The target was a BLUF domain protein from Marinomonas. Its binding site spanned two exposed stretches of strand, together with a neighboring surface of helices and loops lined with hydrophobic side chains.

Target sequence: MSLVRLLYASTISETFSSNDIKQILSSAERNNAKQYVTGMLSFNRQYFLQCLEGSREHVNEIYHRIARDPRHQRIEILDYQHIAIRSFSEWHMGYLQNTQTLSELFYKYSPNDQFDPYRMSPEGAFALLLDIKMEILKAMQDS

The binder was a 73-residue minibinder with two strands and two helices, starting from this sequence: RKTFYFKPPGLSAEKVLALGLAAAALLREYGPDDDDDYQVVFDFDSGPVSEEEEERLALEQLEEFERALREQQ

The two are predicted to dock like this:
Amino acid sequence: MSLVRLLYASTISETFSSNDIKQILSSAERNNAKQYVTGMLSFNRQYFLQCLEGSREHVNEIYHRIARDPRHQRIEILDYQHIAIRSFSEWHMGYLQNTQTLSELFYKYSPNDQFDPYRMSPEGAFALLLDIKMEILKAMQDS
Amino acid sequence: RKTFYFKPPGLSAEKVLALGLAAAALLREYGPDDDDDYQVVFDFDSGPVSEEEEERLALEQLEEFERALREQQ
């Protein structure tokens, strides 16, 4: 019954480097059971914006583990709500490198043309994630 | 302008955070000097792939991401 969506922002620590990649990946807790949590993580070198969708139990459990990771800080829940349907269910990794496109997307939802999830409304931050997904999907069709 | 897509492994949400931290480290080291020139996205679903295969594929995606960043510098 209780499908939920949790949206949070955080600030990425500057205390690690690319030399730490294997240690970073190996330190993540392994989970032998499927949690059926979907979502999207969007970030630049400073800030995470992450959406988690799933059962109340699994989303809360994962959020608390994420919040304890010392490699990011200033963790703020932007939104937590019950939902009827998931918005993110496909696996993709992608990135956008078009400064004009990114500035236009950020300006739609932020006070300026910078990625600053702490200054977005919950509705704005969620809409930004959908817009980024659509831009990536559009680029896939054009390739 | 440029978008890279990798057929993703089925990663757990905890592993996706670790992947994001690793990618951010690569972005800081090999990305352009402007902080807002890149926006990276992981769209995730905990699929049926084994944990060991997931980690191997995640490392391959990070290596491809690193290579792409270095070629633009």

All structures and changes in binding described here were computed, and none was checked by experiment.

## Step 1: L17Q, L21F, S46F

Together, L17Q, L21F and S46F left predicted binding about the same. In the binder's first helix, Gln17 exchanged packing against target Phe48 for hydrogen bonds to His72 and the Ile66 backbone. Phe21 reached target Asp69 and His72 but left Ile24, while Phe46, in a loop, met target Tyr36. Gains and losses may have canceled, and the starting sequence remained the working design.

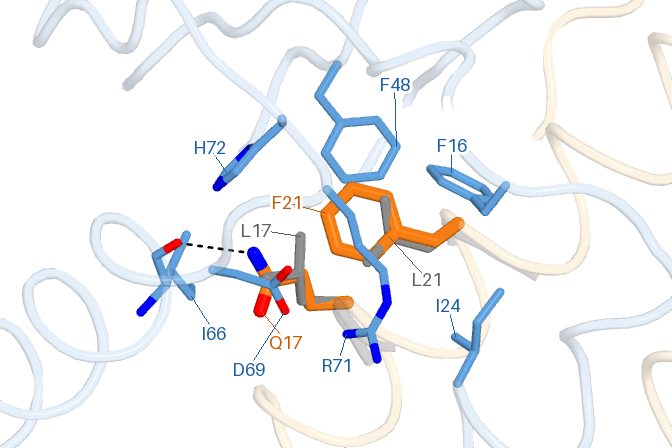
L21F and L17Q, with old side chains in gray and new in orange, among target Phe16, Phe48, Ile66 and His72 in blue. These views use one predicted model apiece and draw its polar contacts as dashes; some don't hold up in repeat predictions, and the text doesn't count them.

## Step 2: F42V

F42V alone was predicted to improve binding and was kept. This position in the binder's second strand retained its backbone pairing with target Leu41. The phenylalanine had pressed against target Leu41, Phe43 and Met93, whereas valine touched Trp91 and Met93. A small, beta-branched residue suits a strand and may have let the backbones pair with less crowding.

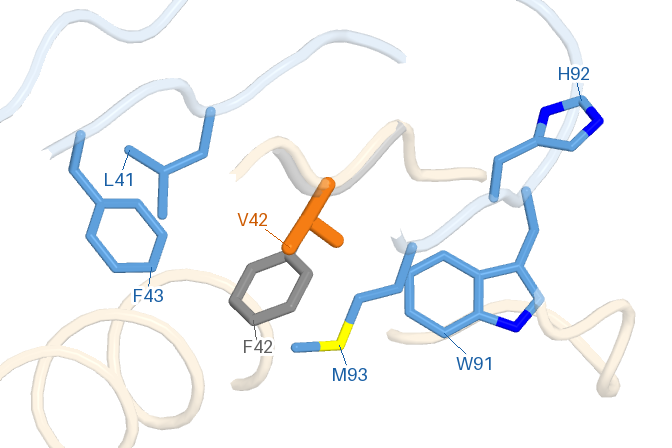
F42V beside target Leu41, Phe43, Trp91 and Met93.

## Step 3: Y5V, F65L, Q72A

The prediction hardly moved with Y5V, F65L and Q72A, so they were set aside. Val5, in the first strand, still met target Ile136 and Met140 but lost His92. In the second helix, Leu65 maintained contact with target Tyr95, while Ala72 gave up a hydrogen bond to it. None of the original side chains appeared essential.

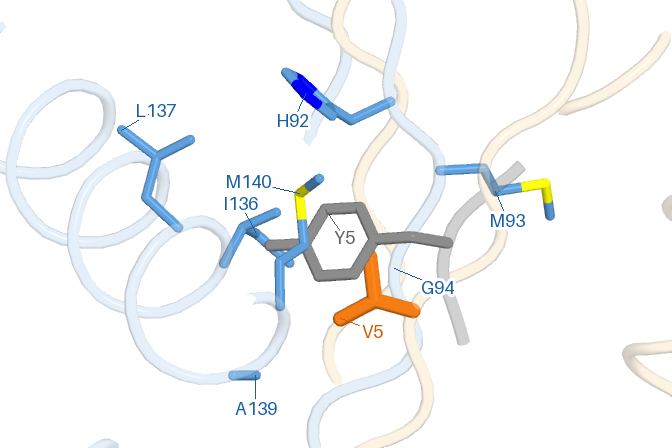
Y5V near target His92, Ile136 and Met140.

## Step 4: K7L, L19F, D43G

Predicted affinity increased with K7L, L19F and D43G, and all were carried forward. Where Lys7 had only grazed the target, Leu7 lay against its Trp91, His92 and Met93 and paired with the Gly94 backbone. Gly43 surrendered backbone pairing with target His92 and a salt bridge to Lys133, and Phe19 stayed peripheral. Better hydrophobic anchoring of the first strand plausibly outweighed those losses, though no edit was tested alone.

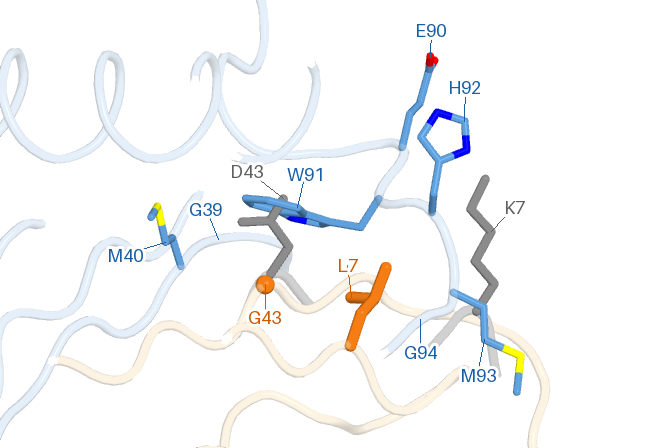
D43G and K7L alongside target Trp91, His92, Met93 and Gly94.

## Step 5: F19L, Q39I, V40L

The variant with F19L, Q39I and V40L came out behind in the prediction and was dropped. In the second strand, Gln39 had hydrogen-bonded to target Ser42 and the Phe43 backbone. Isoleucine preserved the packing against target Leu102, Phe106 and Phe115 but could not supply those bonds. That seemed the likeliest cost, since Leu19 and Leu40 behaved much like their predecessors.

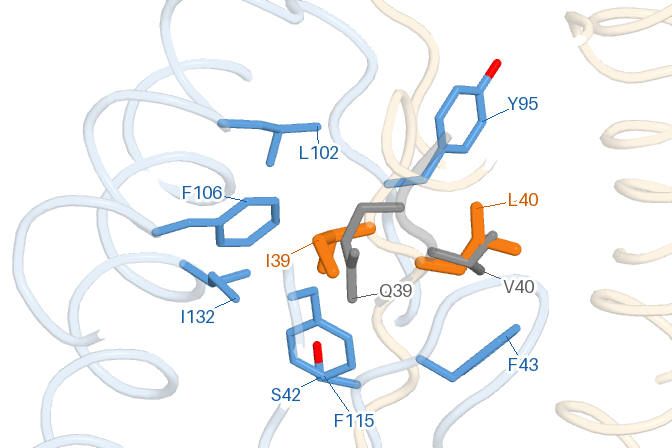
Q39I and V40L near target Ser42, Phe43, Leu102 and Phe106.

## Step 6: A23M, V42F, E64R

A23M, V42F and E64R were predicted to impair binding severely and were discarded. Met23 touched target Phe43 as alanine had, and Arg64 lost the glutamate's contact with target Tyr95. Phe42 returned to target Leu41, Phe43 and Met93, undoing step 2. Two enlarged side chains meeting at target Phe43 may have crowded it.

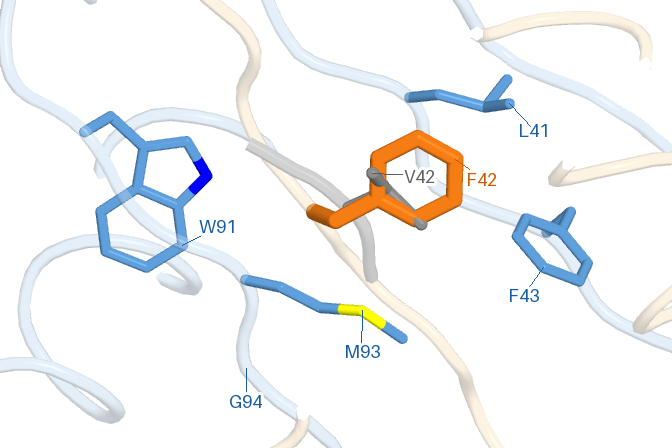
V42F against target Leu41, Phe43 and Met93.

## Step 7: V16W, G31Q, D35W

With V16W, G31Q and D35W, the design was inferior by the score and was not kept. In the first helix, Val16 had rested on target Leu41, but tryptophan reached Thr38, Gly39 and Leu52, where it may have competed with binder Phe44. In the loop, Trp35 forfeited a salt bridge to target Arg45 and a hydrogen bond to Gln46, and Gln31 found no lasting partner.

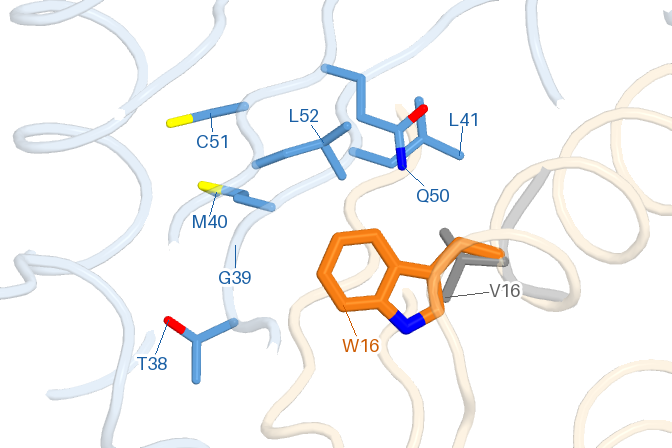
V16W among target Thr38, Gly39, Leu41 and Leu52.

## Step 8: D45H

On its own, D45H decreased predicted affinity, so the aspartate stayed. Both side chains touched target Thr38 from the end of the second strand. Elsewhere, binder Glu64 lost contact with target Tyr95 while binder Tyr38 gained it. These contacts did not clearly explain the result.

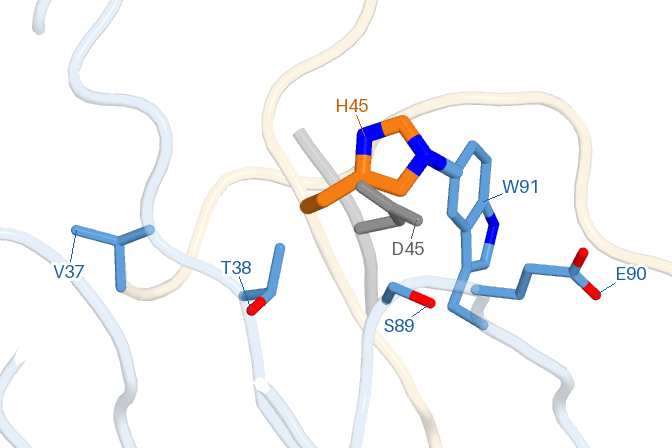
D45H next to target Thr38, Glu90 and Trp91.

## Step 9: Y5V, L17F, A25L

Y5V, L17F and A25L were predicted to stabilize the complex and entered the working design. Phe17 placed a larger, aromatic group among the same target residues as leucine: Phe48, Ile66, Asp69 and His72. Binder Leu25 extended beyond target Phe16 to Ser17 and Ile21, while Val5 kept target Ile136 but lost Leu96. Fuller packing along the first helix was a plausible source of the shared gain.

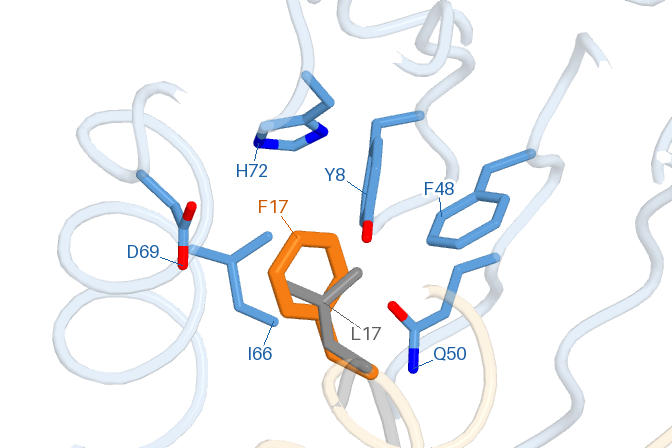
L17F surrounded by target Phe48, Ile66, Asp69 and His72.

## Step 10: E29Q, V42L, F44L

Predicted affinity decreased sharply with E29Q, V42L and F44L, which were rejected. Leu44 held its backbone pairing with target Gly39 but lacked the ring's contacts with Met40 and Leu52. Leu42 pressed on target Leu41 and Phe43, as phenylalanine once had, and Gln29 remained marginal. The second strand had probably lost bulk where it was useful and gained it where space was tight.

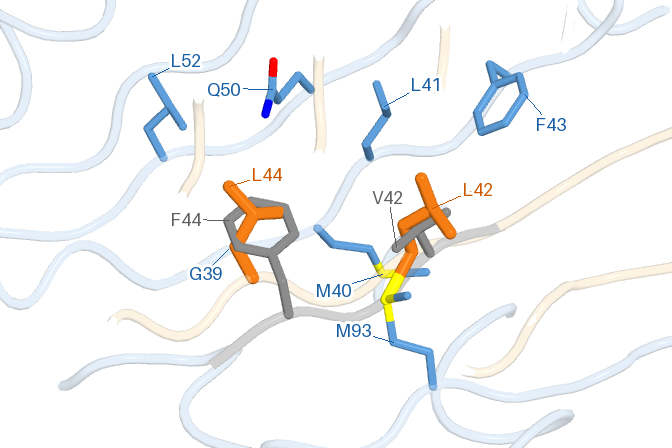
F44L and V42L beside target Met40, Leu41, Phe43 and Leu52.

## Step 11: E14V, L21F, L26D, D45E

The set E14V, L21F, L26D and D45E fell far behind in the prediction and went no further. Val14 lost the salt bridge to target Arg65, and Asp26 replaced hydrophobic packing on target Ile21 with a charge that scarcely reached it. Either could have been costly. Phe21 shifted from target Phe48 toward Ile12 and Ile24, whereas Glu45 reproduced the aspartate's contacts.

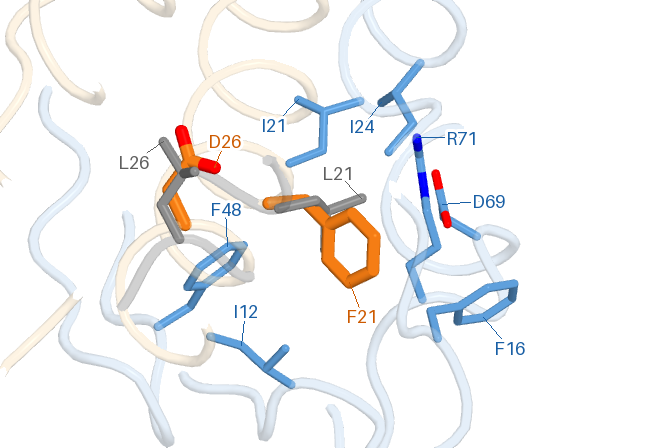
L21F and L26D near target Phe16, Ile21, Ile24 and Phe48.

## Step 12: P9E, D33P, D45R, L59Q

The variant carrying P9E, D33P, D45R and L59Q was superior by the score and became the working design. Gln59, in the second helix, still lay against target Lys22 and Leu25 and added a hydrogen bond to the Lys22 backbone. Glu9 stayed on target Met93, Pro33 gave up a salt bridge to target Arg45, and binder Arg45 kept target Thr38 but lost a bond to the Glu90 backbone. The new hydrogen bond may have helped, but the contacts explained the gain only partly.

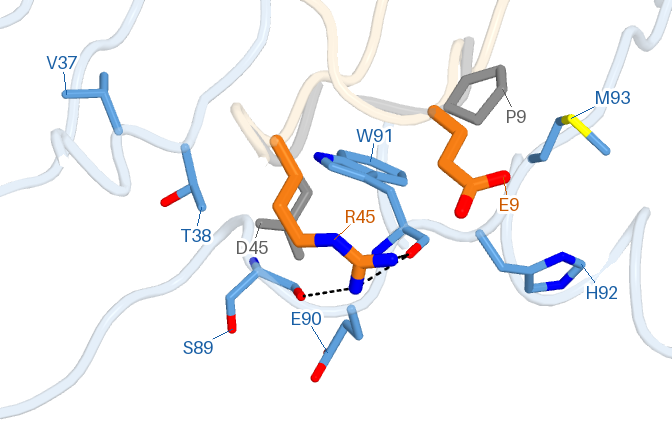
D45R and P9E with target Thr38, Glu90 and Met93.

## Step 13: A18R, S46P, L57R

A18R, S46P and L57R were predicted to destabilize the complex and were left out. Arg18 bonded to the backbone of target Ile24 and Ser26 but brought its positive charge near Arg71. Pro46, lacking both a hydroxyl and a backbone NH, lost serine's hydrogen bonds to target Tyr36 and Val37. Binder position 57 stayed off the interface, leaving repulsion and lost pairing as the likely causes.

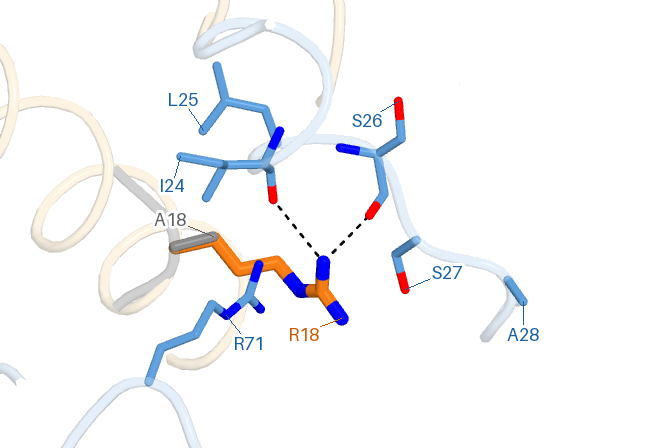
A18R near target Ile24, Leu25, Ser26 and Arg71.

## Step 14: A13Y, F44H, G47I, A58L

Combining A13Y, F44H, G47I and A58L gave a design far inferior by the score, and it was discarded. The more polar His44 lost close packing on target Thr38, Met40 and Leu52, along with backbone pairing to Gly39. Tyr13 spread onto target Gln50 and Leu52, Ile47 made no stable contact, and Leu58 stayed on target Leu25. As in step 10, removing binder Phe44 was a prime suspect, though it was never tested alone.

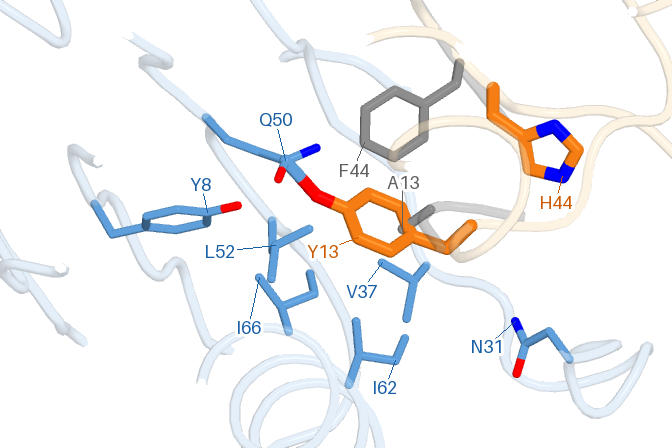
F44H and A13Y among target Val37, Gln50, Leu52 and Ile62.

## Step 15: A18R, G31L, Q39E

A18R, G31L and Q39E were predicted to impair binding, leaving the working design unchanged. Arg18 again approached target Arg71, and Leu31 only brushed target Arg45. Glu39 lost the hydrogen bonds to target Ser42 and Phe43 as well as contact with Leu102 and Phe115. A carboxylate cannot donate hydrogen bonds as an amide does, and its charge probably suited these nonpolar surroundings poorly.

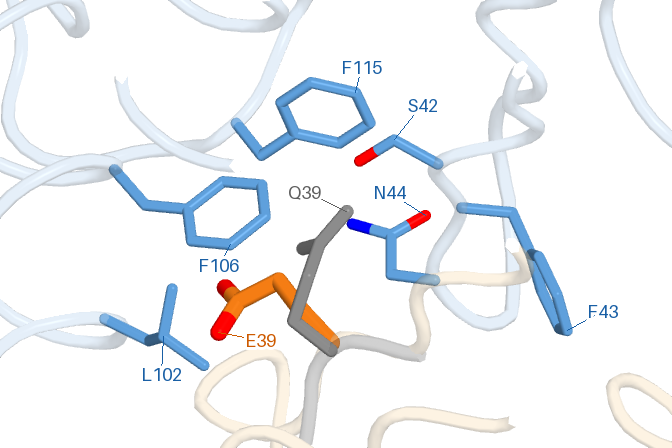
Q39E beside target Ser42, Phe43, Phe106 and Phe115.

## Step 16: F6L, L21N, V40W

A large decrease in predicted affinity followed F6L, L21N and V40W, and none was retained. Leu6 lost the ring's contact with target Tyr95, which Trp40 now touched, and polar Asn21 no longer reached target Phe16. Binder Thr3 also lost its backbone pairing with target Asn98, suggesting that the first strand had been disturbed along with the helix packing.

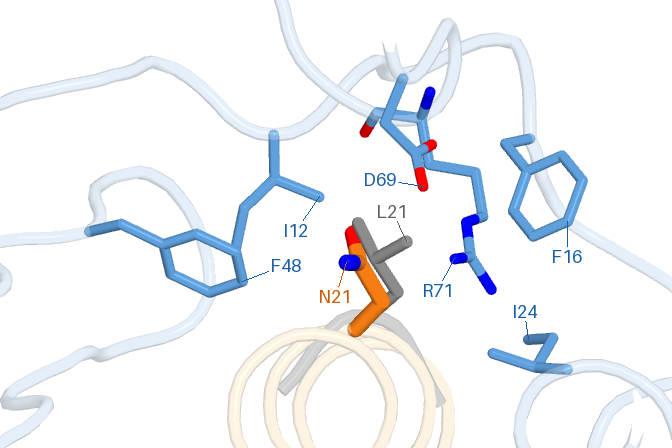
L21N near target Phe16, Phe48 and Arg71.

## The final design

The best design came from step 12 and carried the edits of steps 2, 4, 9 and 12. It came out far ahead of the start in the prediction, with a confidently modeled interface.

Final sequence: RKTFVFLPEGLSAEKVFAFGLAAALLLREYGPPDDDDYQVVVGFRSGPVSEEEEERLAQEQLEEFERALREQQ

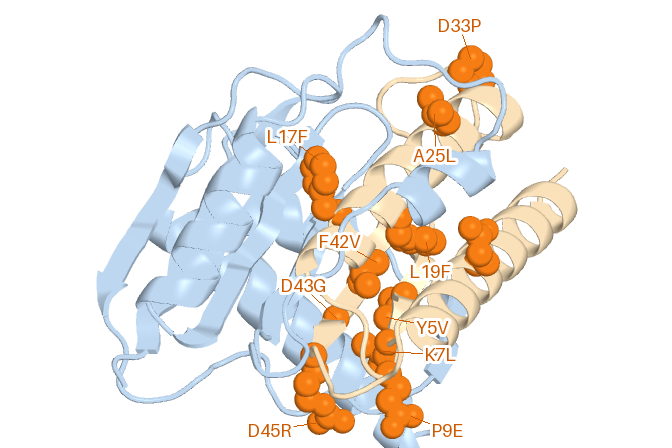
The final complex, with the target in pale blue, the binder in pale orange and side chains that differ from the start as orange spheres.

The predictions favored a binder that paired both strands with the target's backbone and supported them with well-fitted side chains. On the first strand, that meant aromatic Phe6 against target Tyr95 and hydrophobic Leu7 against target Trp91 and Met93. On the second, it meant a neutral amide at Gln39, compact valines at 40 and 42, and Phe44 reaching target Met40 and Leu52. Of the retained edits, only F42V was shown to help by itself.

Along the first helix, the favored pattern was hydrophobic Phe17, Leu21, Leu25 and Leu26 covering target Phe16, Ile21, Phe48 and Ile66. Polar contacts bordered this core, joining binder Glu14 to target Arg65 and binder Ser46 and Gln59 to the target's backbone. Judging mostly from grouped edits, the predictions argued against extra bulk at binder positions 16, 40 and 42, replacing Gln39 or Phe44, arginine at 18, asparagine at 21, aspartate at 26, histidine at 45 and proline at 46.